Client: The target is the bacterial ribonuclease VapC.

Target sequence: MGLLLDSDVIIDHLNNKSDYLSSIVSISKEDLFISIINWSEIMYGIRKSKSPIKATKQFTSFIIDLDIKIFELDLKVADKFIDIKIDLEKKGTRLEDFDLIIASTAIVNNLTLITKNVKHFSRIPDIQIYPKITS

Starting minibinder: MTLLEQIQALLDAFERVEDPDEFEGYIGEIGFLTVAAHVENAGSPRVYAQLKAALRRLDRLTKRQFARARRRAGLNN

Consultant: Every structure and outcome here is computed rather than measured, with each effect judged by comparing predicted interfaces.

Client: What does G31L, in the binder's second helix, do?

Consultant: It comes out far ahead of the start in the prediction and becomes the running best. Glycine only grazes target T60, whereas leucine lies against target T56, K57 and T60. Binder V35 also reaches T60, though a few other contacts lapse. The leucine probably fills a gap over the threonine methyl groups and the lysine's hydrocarbon stem.

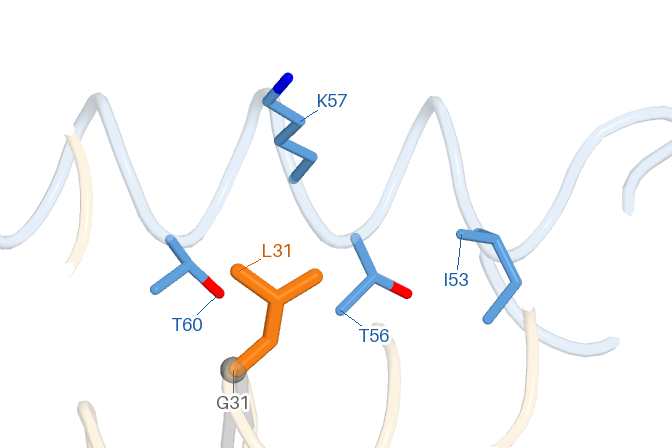
G31L is shown with the old side chain gray, the new one orange, and target I53, T56, K57 and T60 blue. Each close-up shows one of several predicted models, with close polar atoms joined by dashes; the text goes by what most predictions agree on, which may be fewer bonds.

Client: And H38R, further along that helix?

Consultant: This candidate underperforms badly in silico, so H38 stays. Histidine rests on target I64 and D67 and hydrogen-bonds to the backbone of target I68. Arginine keeps all that and adds a salt bridge and backbone hydrogen bond with D67, but brings its positive charge near target K69. Repulsion may contribute, as may a poorer fit than the compact ring.

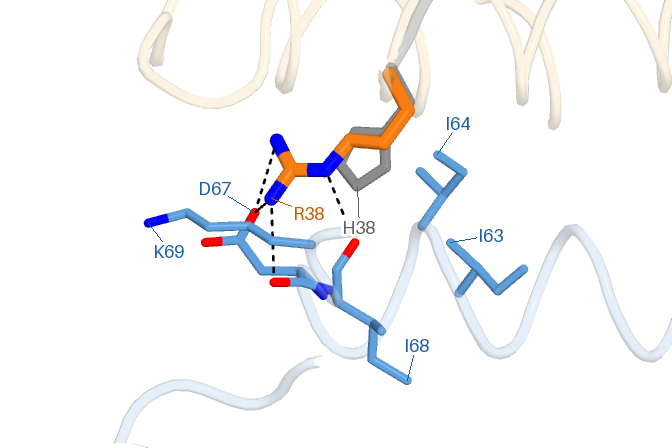
H38R is shown beside target I64, D67, I68 and K69.

Client: How does V39L, at the next position, fare?

Consultant: It is expected to reduce affinity sharply and is dropped. Valine sits against target I70 and E72, while with leucine the binder has no reliable predicted placement. The site may lack room for a longer side chain.

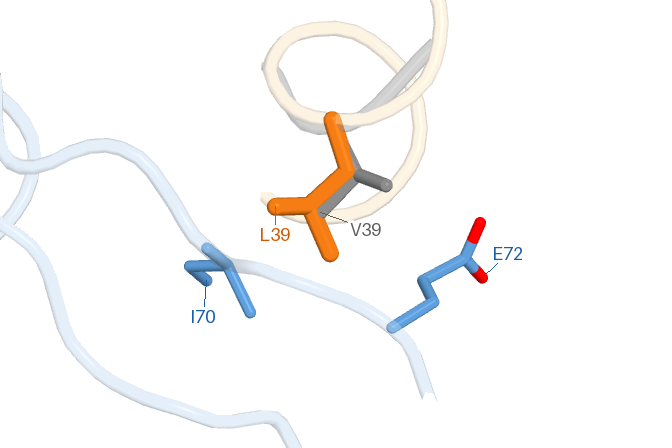
V39L is laid onto the earlier design's pose, near target I70 and E72.

Client: What about K52E, in the binder's third helix?

Consultant: In the prediction it comes out far behind, so K52 remains. Lysine just brushes target I64. With glutamate the binder sits differently, and the new side chain touches target L75 and hydrogen-bonds to its backbone. Reversing the charge seems to disfavor the original arrangement, though the contacts don't show why.

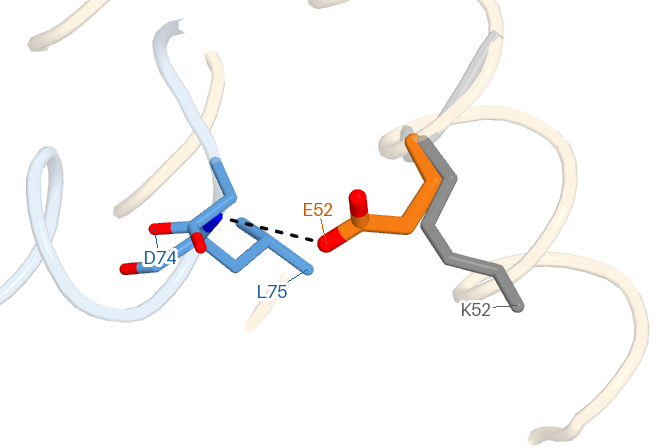
K52E appears near target D74 and L75, with the old binder laid onto the new pose.

Client: Suppose G28A in the second helix comes with Y48L in the third.

Consultant: The pair outperforms the running best in silico, and both swaps carry forward. Alanine, like glycine, hardly reaches target I53. Leucine loses tyrosine's hydrogen bond to the target I64 backbone but still covers I64 and D67, and binder K52 now settles against I64. Alanine may steady its helix, or leucine may fit better, but neither swap can be credited alone.

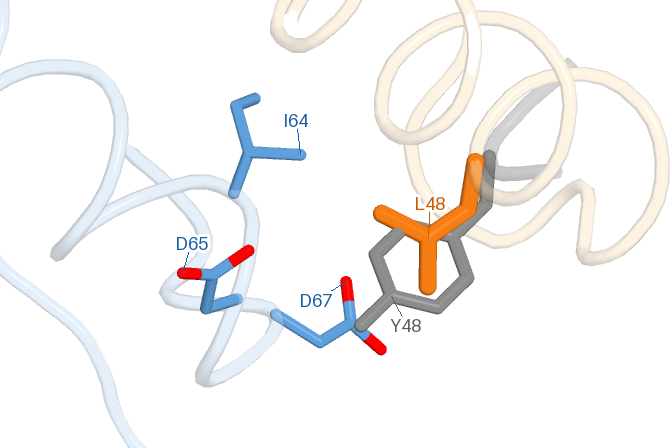
Y48L is shown with target I64, D65 and D67.

Client: What happens with I27V and L31G, both in the second helix?

Consultant: They come out about level in the prediction, so the running best is unchanged. Valine keeps isoleucine's contact with target I53 and adds T56, while glycine gives up leucine's packing against target T56, K57 and T60. Binder V35 loses contacts too, but binder L58 and T62 reach target K57, and binder E24 reaches target P52. These gains may compensate, suggesting that the value of L31 depends on its surroundings.

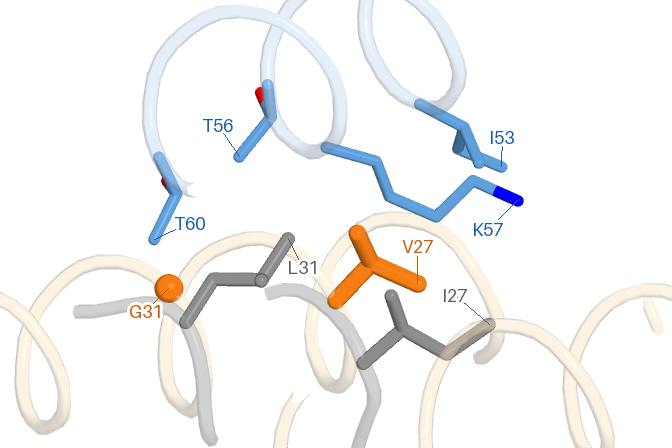
I27V and L31G are shown against target I53, T56, K57 and T60.

Client: How does L55Y, in the third helix, compare?

Consultant: It underperforms in silico and is set aside. Leucine leans on target I64, whereas tyrosine meets target S61 and hydrogen-bonds to the backbone of target K57. That polar bond apparently doesn't repay the lost hydrophobic contact.

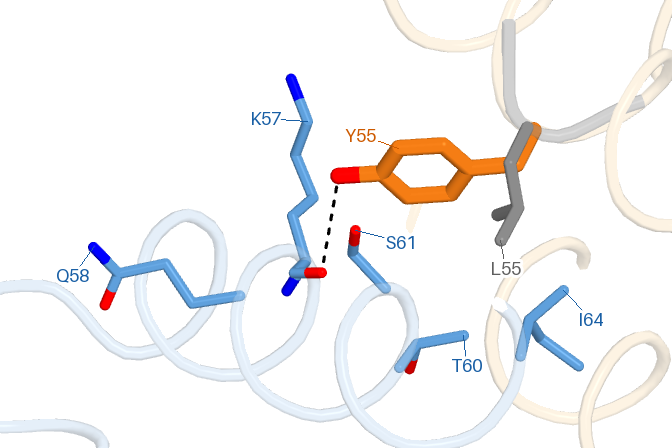
L55Y is shown near target K57, S61 and I64.

Client: What does the swap L31E do?

Consultant: It is expected to reduce affinity, so leucine stays. Glutamate only skims target T56, K57 and T60, where leucine fits closely, and it forms no salt bridge with K57. Binder I27, T34 and V35 also lose contacts. A charged group is costly to strip of water and probably suits this patch poorly.

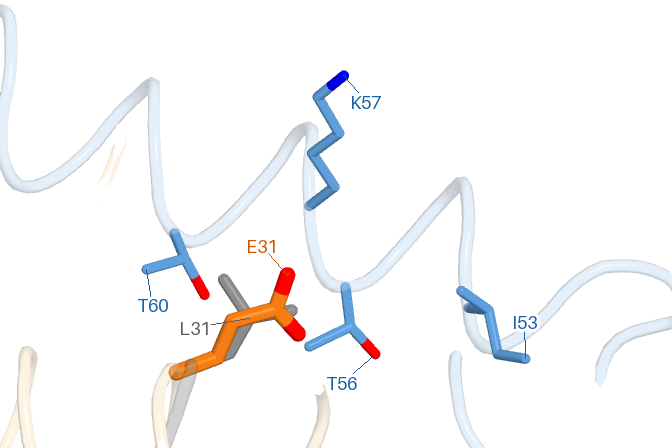
L31E is shown facing target T56, K57 and T60.

Client: And V39F?

Consultant: This candidate comes out far behind in the prediction, and V39 is retained. Valine's contacts with target I70 and E72 vanish, and phenylalanine finds no stable partner. The binder shifts, and its V35 leaves target W39. Taken with the leucine result, this suggests a tight size limit.

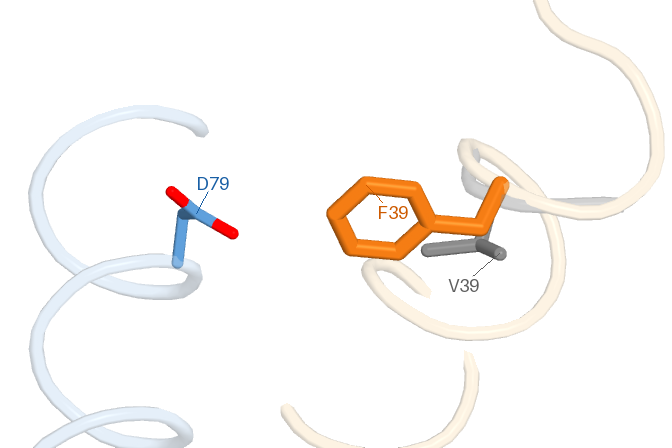
V39F appears near target D79, with the old binder laid onto the new pose.

Client: What about E24D, early in the second helix?

Consultant: It is expected to enhance affinity and joins the running best. Aspartate keeps the negative charge on a shorter side chain and touches target I53 just as glutamate does, while binder V35 loses its contact with target W39. The contacts don't explain the gain.

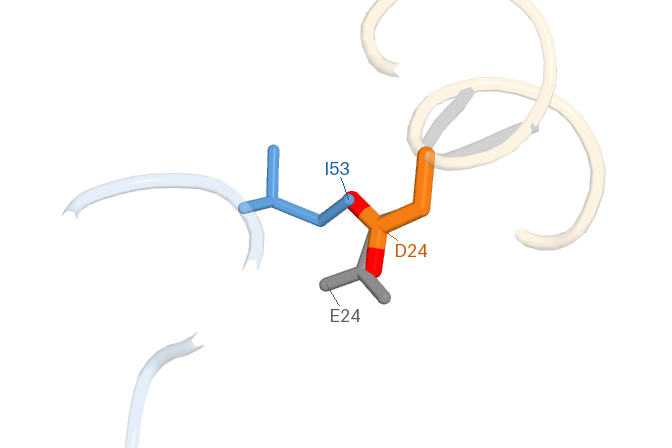
E24D is shown next to target I53.

Client: How does T34I, in the same helix, fare?

Consultant: It performs about the same in silico and isn't adopted. Both side chains lie against target T60 and I64, and binder V35 regains target W39. Threonine and isoleucine both branch near the backbone, so shape may matter more here than the hydroxyl.

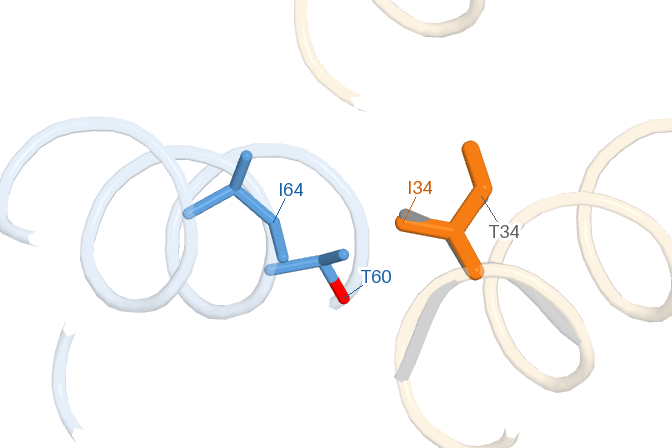
T34I is shown with target T60 and I64.

Client: What if the third helix takes L48M and L51F together?

Consultant: The candidate underperforms by a wide margin in silico, so both leucines stay. Methionine still meets target I64 and D67, and phenylalanine still meets I64, so the contacts offer no explanation. Added flexibility or bulk could be responsible, but the two effects can't be separated.

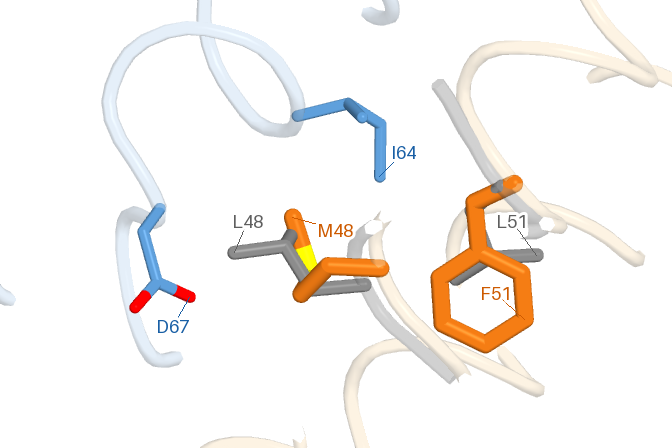
L48M and L51F are shown beside target I64 and D67.

Client: And L55V?

Consultant: It comes out behind in the prediction and is discarded. Leucine reaches target I64 well, while the shorter valine scarcely touches it or target S61. Valine also favors helices less. Since tyrosine loses the I64 packing too, that contact is probably what this position supplies.

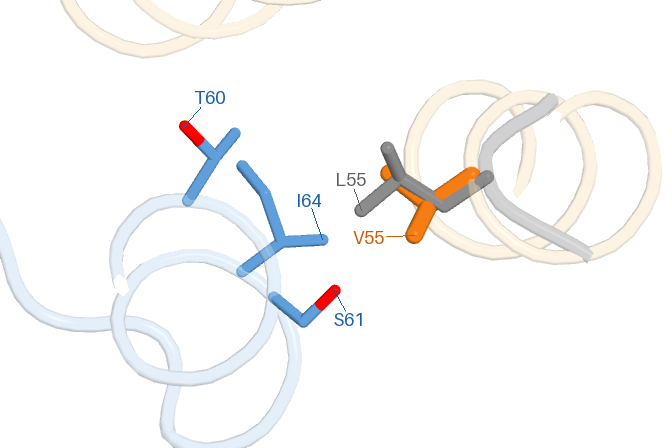
L55V is shown near target T60, S61 and I64.

Client: What comes of combining L48Y and L55Y?

Consultant: Together they are expected to reduce affinity greatly, and neither is kept. Binder Y48 retains leucine's partners and restores the hydrogen bond to the target I64 backbone, but Y55 trades I64 for target K57 and S61. Binder L51 and K52 also lose I64, and binder T34 loses target T60. The hydrophobic cluster seems to loosen, and L55Y is already unfavorable by itself.

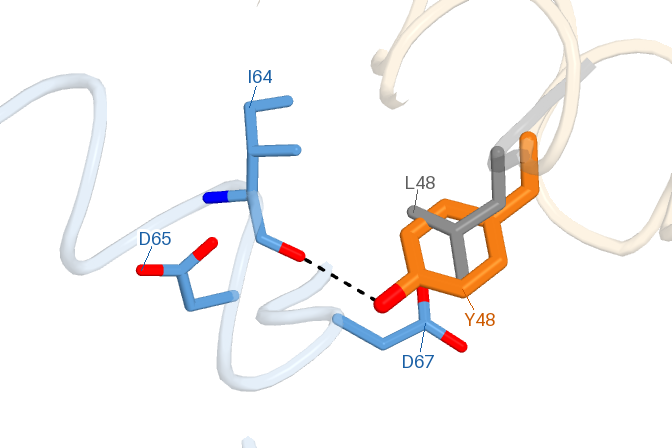
L48Y is shown with target I64, D65 and D67.

Client: How about D24N with L31P?

Consultant: That pair underperforms severely in silico and goes no further. Asparagine keeps aspartate's contact with target I53. Proline touches target T60 but loses T56 and K57, and binder T34 parts from target T60 and I64. Proline distorts helices, making it the likelier cause, though neither swap is isolated.

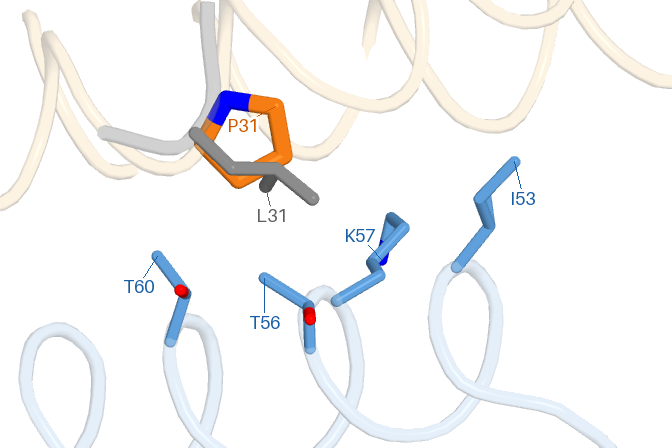
L31P is shown against target I53, T56, K57 and T60.

Client: What does H38F do?

Consultant: It comes out far behind in the prediction, leaving histidine in place. Phenylalanine keeps target I64 and D67 and spreads onto I63, I68 and K69, but it cannot make histidine's hydrogen bond to the I68 backbone. Arginine keeps that bond and still falls behind, so the site seems to favor hydrogen bonding from a compact, largely neutral side chain.

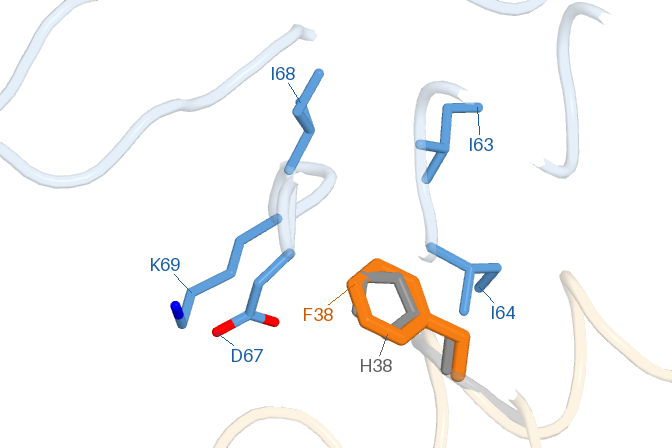
H38F is shown among target I63, I64, D67, I68 and K69.

Client: And the swap L48P?

Consultant: It is expected to reduce affinity, so L48 stays. Leucine covers target I64 and D67, whereas proline makes no consistent contact with the target. Its ring probably lacks the reach and may also disturb the third helix.

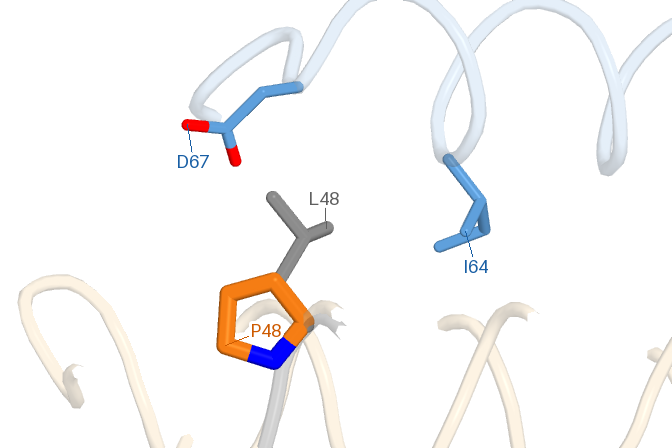
L48P is shown near target I64 and D67.

Client: What about V35A with H38R, in the second helix?

Consultant: This candidate underperforms heavily in silico, and the running best stands. Before the swaps, valine touches target T60, and histidine engages target I64, D67 and I68. Afterwards the binder can't be placed with confidence, so there are no new contacts to interpret. H38R alone is already very unfavorable, which leaves alanine's share unknown.

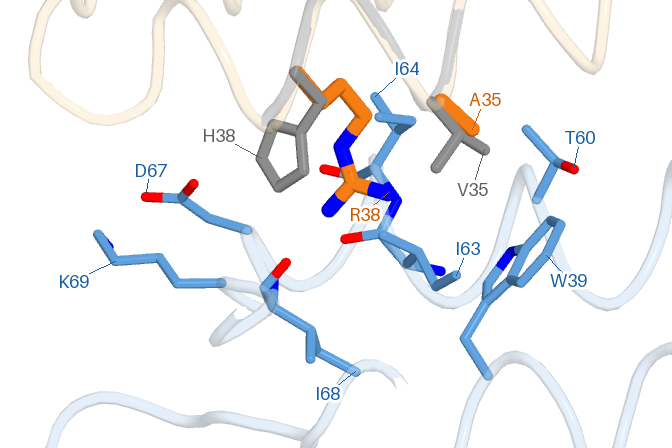
V35A and H38R are laid onto the earlier design's pose, near target W39, T60, I64, D67, I68 and K69.

Client: Which design is best overall?

Consultant: The one carrying E24D, G28A, G31L and Y48L. It comes out far ahead of the start in the prediction, with a confidently modelled interface.

Final sequence: MTLLEQIQALLDAFERVEDPDEFDGYIAEILFLTVAAHVENAGSPRVLAQLKAALRRLDRLTKRQFARARRRAGLNN

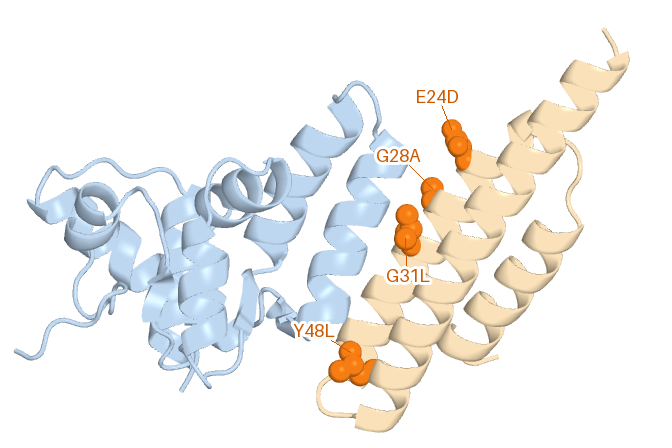
The whole final complex is shown with the target pale blue, the binder pale orange, and side chains that differ from the start as orange spheres.

Client: So what does this target want from a binder?

Consultant: The predictions favor close, mostly hydrophobic packing along the target's helical face from I53 to I64. Binder L48, L51 and L55 gather around target I64, joined by K52 and by position 34, where threonine or isoleucine serves. Binder L31 covers target T56, K57 and T60, although glycine paired with V27 does about as well. Near target I53, binder position 24 favors aspartate over glutamate, for unclear reasons.

At the other end, they favor binder H38, bonded to the target I68 backbone, and a small valine at binder 39 against target I70 and E72. Binder F32 against target W39 and the salt bridge from binder D59 to target K57 are also present, but no candidate tests them.

The predictions argue against larger side chains at binder 39, arginine or phenylalanine at 38, glutamate at 31 or 52, proline in the contacting helices, and swaps at 55 that give up target I64. Extra contacts or hydrogen bonds do not by themselves mean higher predicted affinity.